The target is RelE, the mRNA-degrading endonuclease of an actinomycete RelBE toxin-antitoxin system. The site is a largely helical surface, with exposed hydrophobic side chains between charged ones and a strand along one edge. The binder is a 122-residue nanobody.

Target sequence: MSTPEHGHDEEQRQPYTLTLRRPARRALAEELPLEAAIAVGELLSGDLLTSPRRVGKRLYPPLDHLYSARRGEYRILYEINDHTRTVTVASIRHRRDAYHT

Starting nanobody: QLQLVESGGGLVQPGGSLRLSCEASGFSYRIFPAGWYRQAPGKQRELVAFILLSGRSTYADSVKGRFTISRDNAKNTVYLQMNSLRPEDTAIYYCATLLEDIDNPGTLGRYWGKGTPVTVSS

Modelled complex:
Amino acid sequence: MSTPEHGHDEEQRQPYTLTLRRPARRALAEELPLEAAIAVGELLSGDLLTSPRRVGKRLYPPLDHLYSARRGEYRILYEINDHTRTVTVASIRHRRDAYHT
Amino acid sequence: QLQLVESGGGLVQPGGSLRLSCEASGFSYRIFPAGWYRQAPGKQRELVAFILLSGRSTYADSVKGRFTISRDNAKNTVYLQMNSLRPEDTAIYYCATLLEDIDNPGTLGRYWGKGTPVTVSS
Repeated sequence: MSTPEHGHDEEQRQPYTLTLRRPARRALAEELPLEAAIAVGELLSGDLLTSPRRVGKRLYPPLDHLYSARRGEYRILYEINDHTRTVTVASIRHRRDAYHT
Repeated sequence: QLQLVESGGGLVQPGGSLRLSCEASGFSYRIFPAGWYRQAPGKQRELVAFILLSGRSTYADSVKGRFTISRDNAKNTVYLQMNSLRPEDTAIYYCATLLEDIDNPGTLGRYWGKGTPVTVSS
């Protein structure tokens, strides 16, 4: 049973839980340039978890289970699971490197 | 209870020093990346210093050479050593971090401290 409507509109949904896959965890822990790590960390702890579909773009098939967002020169690939309310970040890579793989 | 607790602020004369501490309470979490931010009255909050889990760190231009961020992972604490303080350093200082669940690596939550006021004045 959910509340019917606008009583507390901005707080109707809880933020998603964040999980990093090993490549993304390693990038944030030690590999990113510091300015990128700051910008990515702010995305991961803020807008990504409140509005994951708005901050990124869904990829085309066969990768359409993934979303991509950008901060600076870095591309963040992630999945959204609405049943567990989890955003799983698969990778954080420089967009030139991701483009030339 | 999981909390970030800042300490070490206070009133100090210009040229003085303070050491701020930010400790994560709770044995099942560790501090991942962390930063110190400050907000002066009527100003926007700004990053002062930032440190990665690896220990790599960066500083705002206005504090380079005067402030040092460091971490003690065994104590789950991040520090900001502030030397040669100036009146323009007067602000409320906030610790912000991503806390990682030790039992589920990669699972993170964002936390902000309540803030610790620093006043640099004659």

Numbering is sequential along each chain, not by an antibody scheme. At the start, CDR1 covers target Arg25, Leu28 and Ala29, CDR2 lies over target Leu34 and Ile38, and CDR3 pairs with the target's strand at Leu18 and Leu20. Nothing was measured: all structures and outcomes here are a model's predictions.

## Mutant 1: F32L/L53I

Binder Phe32 rests on target Arg25, Leu28 and Ala29, and binder Leu53 shares that alanine. Per the model, F32L/L53I probably impairs recognition. No reliable pose emerges, but leucine may cover this patch less well than a ring.

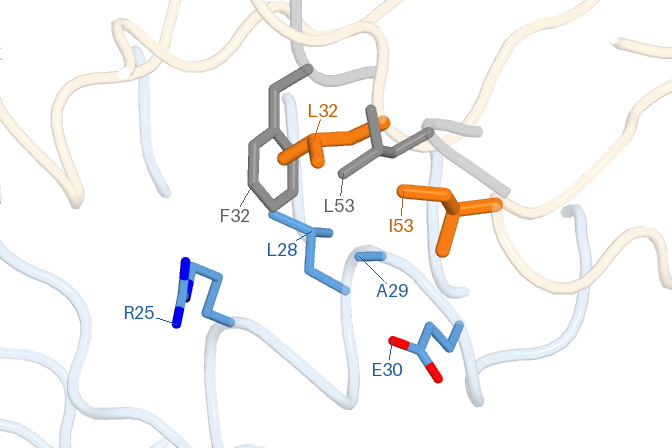
F32L/L53I, with old side chains gray, new ones orange, and target Arg25, Leu28, Ala29 and Glu30 blue. Only one of the repeated predictions is pictured each time, with dashes for its possible hydrogen bonds; some don't hold up in repeat predictions, and the text doesn't count them.

## Mutant 2: R30Y/L53I

Binder Arg30 sits near the like charge of target Arg25, while Leu53 meets target Ala29. The predicted verdict on R30Y/L53I is reduced binding. The pose is uncertain. Removing a repulsion should help in principle, so the branched Ile53, shared with mutant 1, is a suspect.

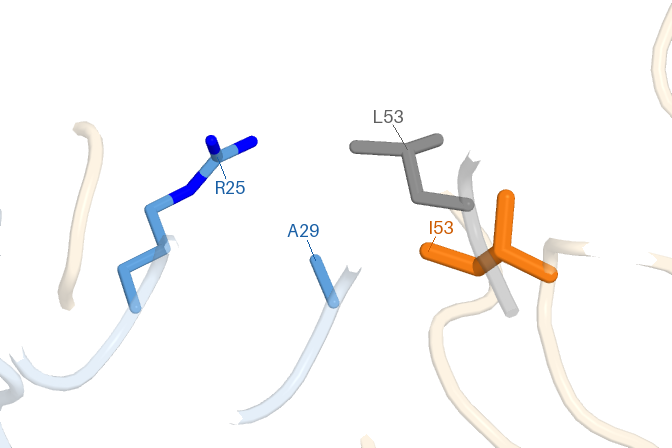
L53I beside target Arg25 and Ala29.

## Mutant 3: S54N/L98F

Ser54 in CDR2 touches target Glu30, and Leu98 in CDR3 touches target Ser45. If S54N/L98F goes ahead, the starting design is expected to be outperformed, so this mutant becomes the running best.

Asn54 stays on target Glu30, while Phe98 spreads across target Leu18, Gly41, Leu44 and Ser45. Binder Pro33 also gains contact with target Leu28. A helical glycine leaves a hollow that a ring could plausibly fill, although either substitution may contribute.

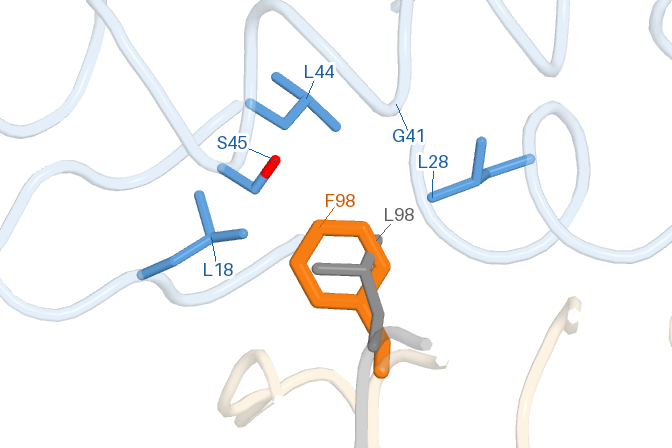
L98F among target Leu18, Leu28, Gly41, Leu44 and Ser45.

## Mutant 4: F32W/R56W

Binder Phe32 covers the patch around target Leu28. Arg56 in CDR2 hydrogen-bonds to the backbone of target Glu30 and Leu32 and leans on Leu34. Once F32W/R56W is in the sequence, predicted affinity is much lower. The complex cannot be placed confidently. Tryptophan may be too bulky, and it lacks arginine's several hydrogen-bond donors.

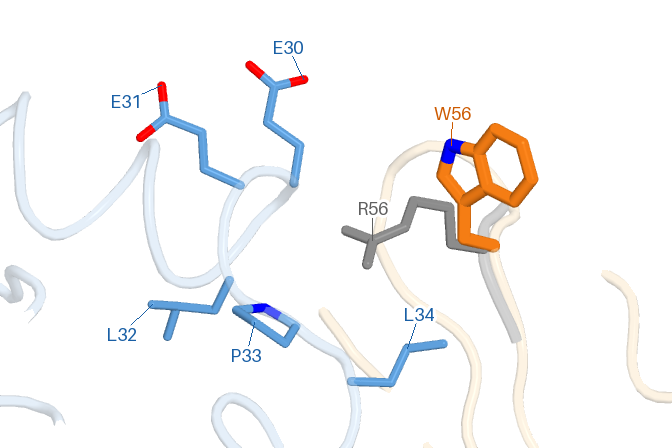
R56W, laid onto the earlier pose, near target Glu30, Leu32 and Leu34.

## Mutant 5: F32D/G106F

Binder Phe32, over target Leu28, now changes along with Gly106, whose backbone bonds to that of target Leu20. With F32D/G106F, the binder is predicted to grip far more loosely than the running best. No dependable pose results. Burying a carboxylate is usually costly, and a large side chain could disturb the strand pairing.

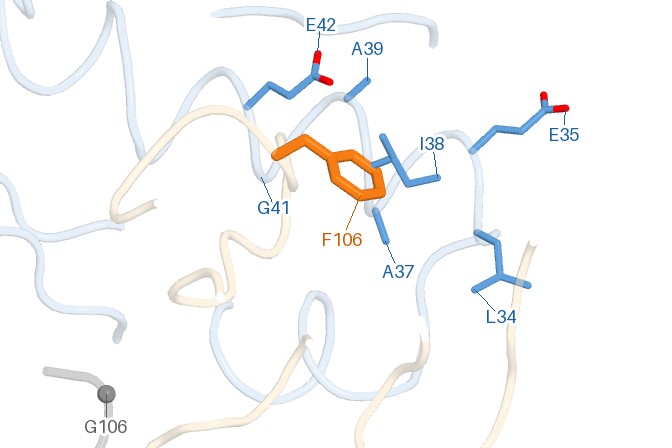
G106F, laid onto the earlier pose, with target Leu34, Ile38 and Glu42.

## Mutant 6: L52N/G106V

Leu52 in CDR2 lies against target Glu30 and Leu34, and Gly106 pairs with target Leu20. The computed effect of L52N/G106V on binding is strongly detrimental. With the geometry unresolved, I can only infer that asparagine weakens hydrophobic packing or that valine strains CDR3.

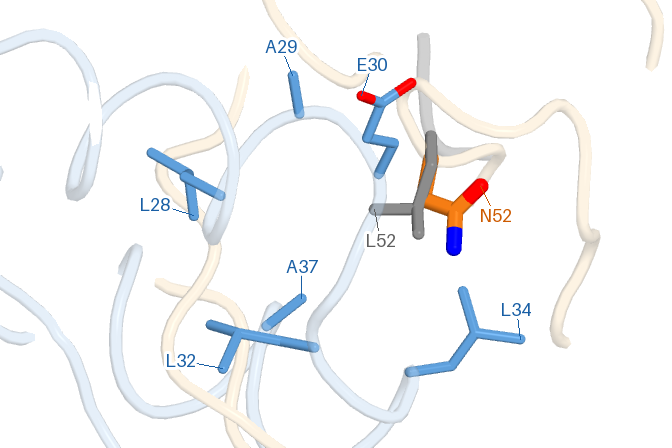
L52N, laid onto the earlier pose, near target Ala29, Glu30 and Leu34.

## Mutant 7: P33F/E100T

Binder Pro33 touches target Leu28, and Glu100 in CDR3 forms a salt bridge with target Arg25. Per the model, P33F/E100T probably impairs recognition severely. There is no trustworthy pose, but threonine cannot supply the charge, and phenylalanine may crowd CDR1.

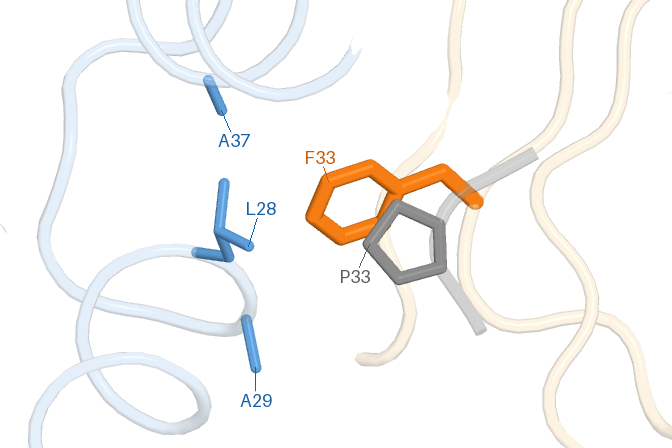
P33F near target Leu28, Ala29 and Ala37.

## Mutant 8: F50V/F98L

Binder Phe50 covers target Ala37 and Ile38, and binder Phe98 lies over target Gly41 and its neighbors. The modelled verdict on F50V/F98L is greatly reduced binding. The pose is doubtful; shrinking both rings presumably leaves this helix poorly covered.

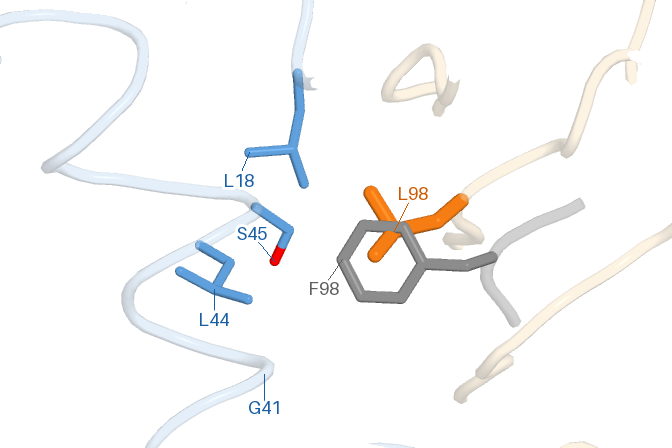
F98L with target Leu18, Gly41, Leu44 and Ser45.

## Mutant 9: T58L/P105E

Binder Thr58 rests on target Leu34, while Pro105 only grazes target Leu20 and Arg25. If T58L/P105E goes ahead, the running best is roughly matched in predicted binding, so neither substitution is kept.

Leu58 adds target Glu35, and Glu105 forms salt bridges with target Arg22 and Arg25. Such surface ion pairs may only repay the cost of shedding water.

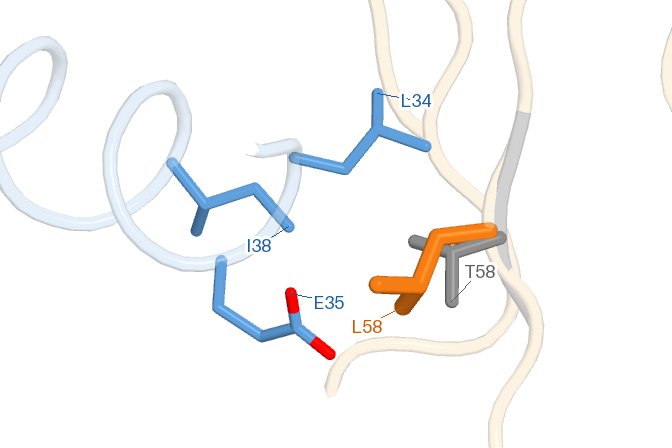
T58L beside target Leu34, Glu35 and Ile38.

## Mutant 10: P33N/F98V

Binder Pro33 sits on target Leu28, and Phe98 spans target Leu18, Gly41, Leu44 and Ser45. Once P33N/F98V is in the sequence, computed affinity is much higher, and both substitutions carry forward.

Asn33 hydrogen-bonds to the backbone of target Leu28, while Val98 makes no steady contact. Binder Leu47 leaves target Ile38, and binder Arg110 loses a hydrogen bond to target Ser45. The new bond, which proline cannot donate, seems the likeliest explanation, though it is not tested alone.

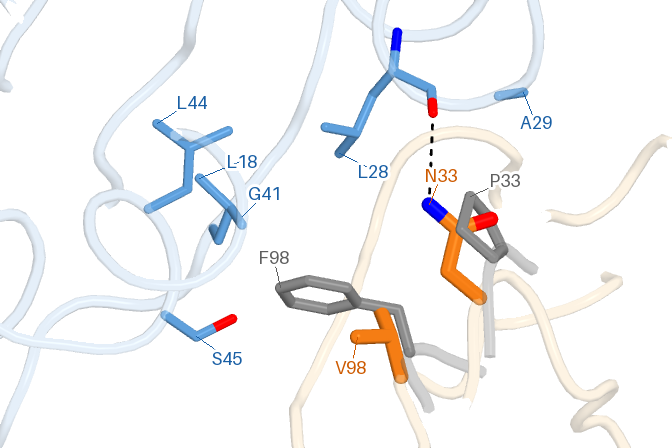
P33N/F98V with target Leu18, Leu28, Gly41 and Ser45.

## Mutant 11: E100Q/T107Y

Binder Glu100 pairs with target Arg25, and Thr107 hydrogen-bonds to target Thr19. With E100Q/T107Y, the binder is expected to grip more loosely than the running best.

Gln100 scarcely reaches the arginine, and Tyr107 lies on target Thr17 and Thr19. Binder Gly106 gains a bond to target Thr19 and binder Arg30 is no longer close to target Arg25, but Leu108 stops packing against target Leu18. The lost polar contacts may outweigh the gains.

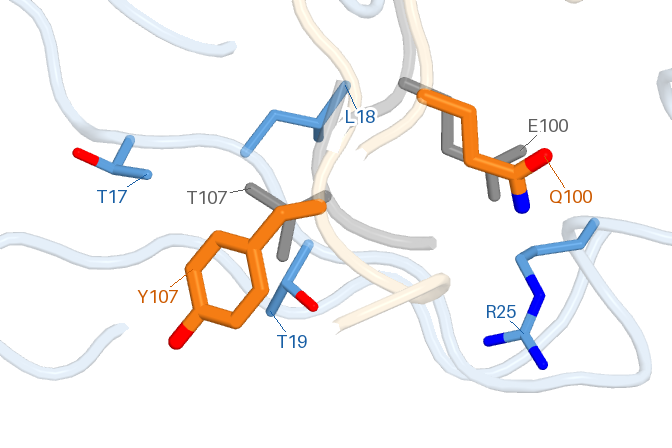
E100Q/T107Y with target Thr17, Leu18, Thr19 and Arg25.

## Mutant 12: L53S/S57T

In CDR2, Leu53 covers target Ala29 and Ser57 brushes target Leu34. The predicted effect of L53S/S57T is strongly detrimental. Ser53 hardly reaches the alanine and Thr57 stays marginal, although binder Tyr37 gains a hydrogen bond to target Glu42. Lost leucine packing is the likely cause.

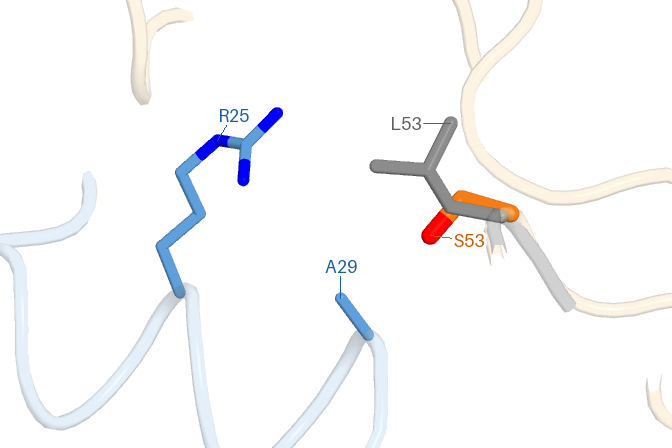
L53S beside target Arg25 and Ala29.

## Mutant 13: L52F/R56V

Binder Leu52 now contacts target Leu34 and Ala37, while Arg56 holds the target's backbone at Glu30 and Leu32. Per the model, L52F/R56V probably harms recognition greatly. No convincing pose appears. Valine cannot make arginine's side-chain hydrogen bonds, and the ring may fit poorly.

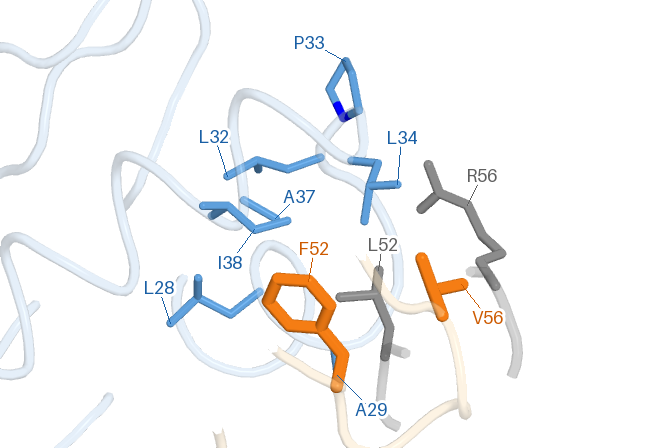
L52F/R56V near target Leu32, Leu34 and Ala37.

## Mutant 14: F50I/L108F

Binder Phe50 meets target Ile38. Leu108 in CDR3 pairs with the backbone of target Leu18 and nestles against Leu18 and Leu20. The computed verdict on F50I/L108F is sharply reduced binding. The placement is unreliable, but since both residues remain hydrophobic, shape probably matters at one or both.

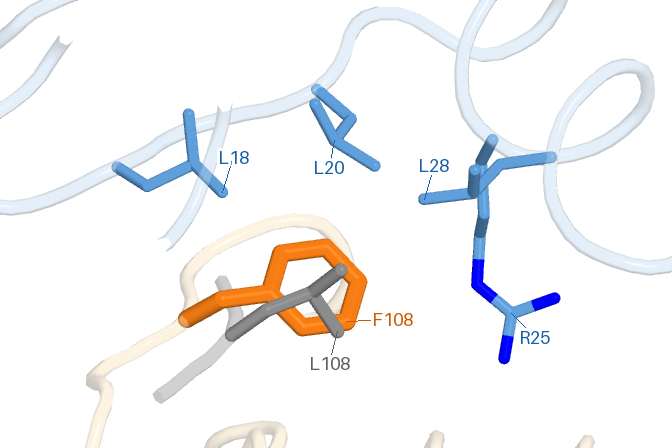
L108F with target Leu18, Leu20, Arg25 and Leu28.

## Mutant 15: F32H/Y111E

Binder Phe32 spans target Arg25, Leu28 and Ala29, while Tyr111 has no lasting target contact. If F32H/Y111E goes ahead, the running best is predicted to remain much the better binder. His32 keeps target Leu28 and Ala29 but loses Arg25. The smaller, more polar ring may be responsible, though Glu111 could act indirectly.

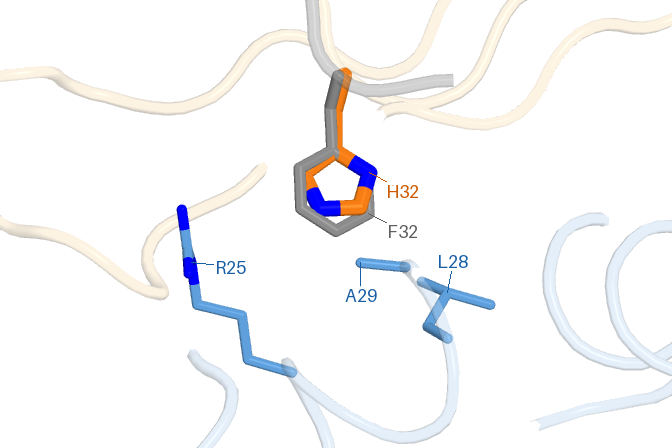
F32H against target Arg25, Leu28 and Ala29.

## Mutant 16: S28N/V98F

Neither Ser28 in CDR1 nor Val98 in CDR3 touches the target steadily. Once S28N/V98F is in the sequence, modelled affinity is higher, making this the running best.

Asn28 stays off the interface, while Phe98 lies on target Gly41 and Ser45. Binder Leu52 loses packing against target Ala37, as does Leu108 against target Leu18. The ring is the likelier contributor, which suggests mutant 10 improved despite losing it.

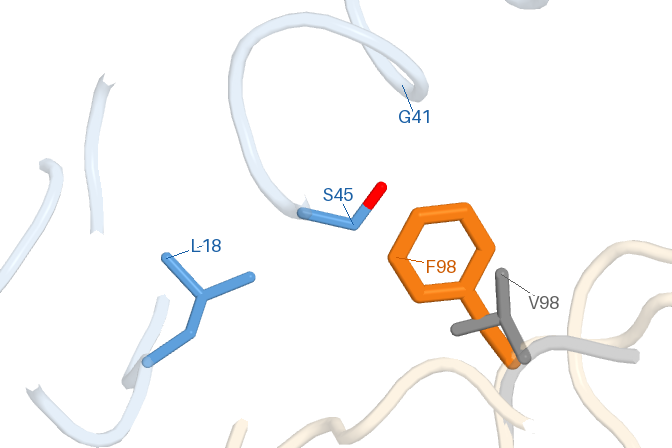
V98F with target Leu18, Gly41 and Ser45.

## Mutant 17: F32H/F50L

Binder Phe32 lies across target Arg25, Leu28 and Ala29, and Phe50 on target Ile38. With F32H/F50L, the predicted grip is far looser than that of the running best.

His32 again loses the arginine, while Leu50 keeps the isoleucine. Binder Leu52 leaves target Ala29, and Thr107 loses its bond to target Thr19. The repetition points to histidine without clearing Leu50.

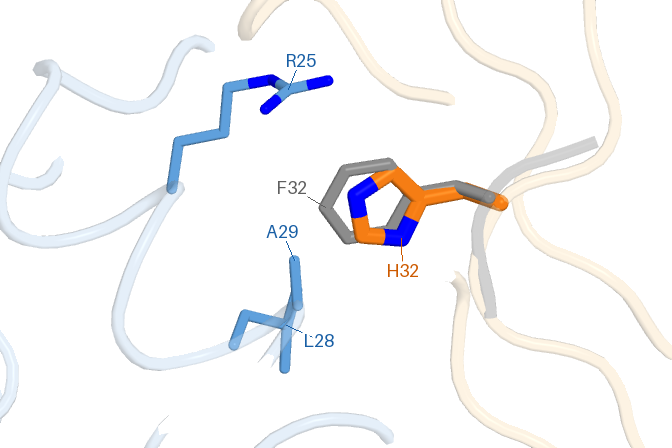
F32H beside target Arg25, Leu28 and Ala29.

## Mutant 18: L52M/F98Q

Binder Leu52 touches target Ala29 and Leu34, and Phe98 touches target Gly41 and Ser45. The computed effect of L52M/F98Q is about neutral, so the running best stands.

Met52 adds target Glu30 and Ala37, and binder Phe50 gains target Leu34 and Ala37, but Gln98 only skims target Leu28 and Gly41. Broader CDR2 packing may offset the missing ring.

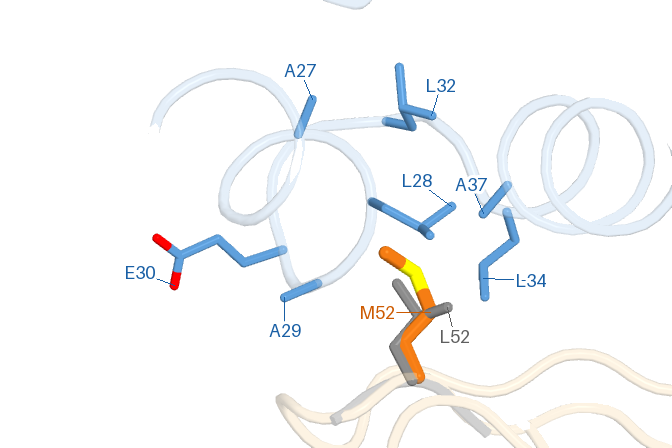
L52M among target Ala29, Glu30, Leu34 and Ala37.

## Mutant 19: L52Y/G106S

Binder Leu52 rests on target Ala29 and Leu34, and Gly106 pairs with target Leu20. Per the model, L52Y/G106S probably impairs recognition badly.

Tyr52 hydrogen-bonds to the backbone of target Leu32 and Leu34, and binder Pro105 gains a bond to target Arg25. However, binder residues 106 to 108 all lose their hydrogen bonds to the target's strand, which plausibly costs more.

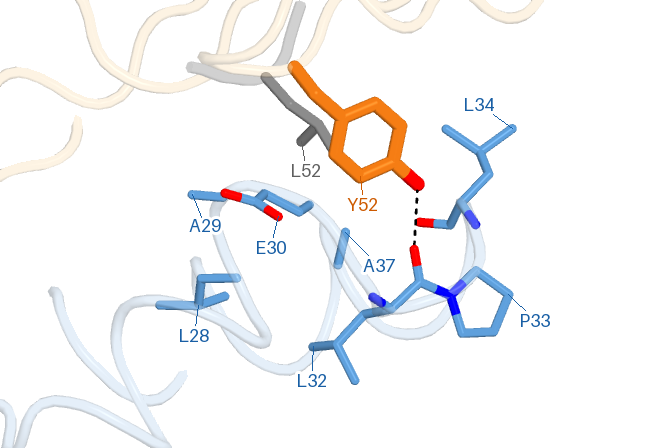
L52Y near target Ala29, Leu32, Leu34 and Ala37.

## What this target wants

The overall best is mutant 16, which carries S28N/P33N/S54N/L98F and is predicted to bind far better than the starting design.

Final sequence: QLQLVESGGGLVQPGGSLRLSCEASGFNYRIFNAGWYRQAPGKQRELVAFILLNGRSTYADSVKGRFTISRDNAKNTVYLQMNSLRPEDTAIYYCATFLEDIDNPGTLGRYWGKGTPVTVSS

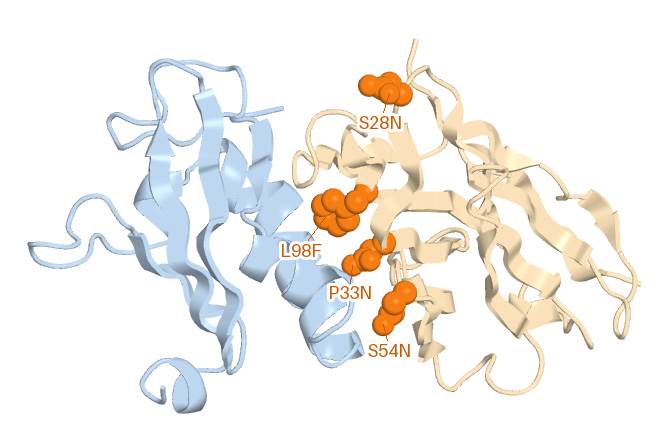
The final complex, with the target pale blue, the binder pale orange and side chains that differ from the start as orange spheres.

Because substitutions come in pairs, preferences at single positions are inferences. On the target's helices, the predictions favor well-fitted hydrophobic side chains: binder Phe32 and Leu53 around target Ala29, Phe50 on target Ile38, leucine or perhaps methionine at 52, and probably Phe98 over target Gly41, although that ring is dispensable in some combinations.

They also favor specific polar contacts: binder Asn33 and Arg56 bonding to the target's backbone, Glu100 opposite target Arg25, and Gly106, Thr107 and Leu108 along the target's strand. They show no clear reward for extra salt bridges from position 105, and they argue against replacing binder Phe32, Phe50 or Leu53, putting a ring at 52, or adding a side chain at 106.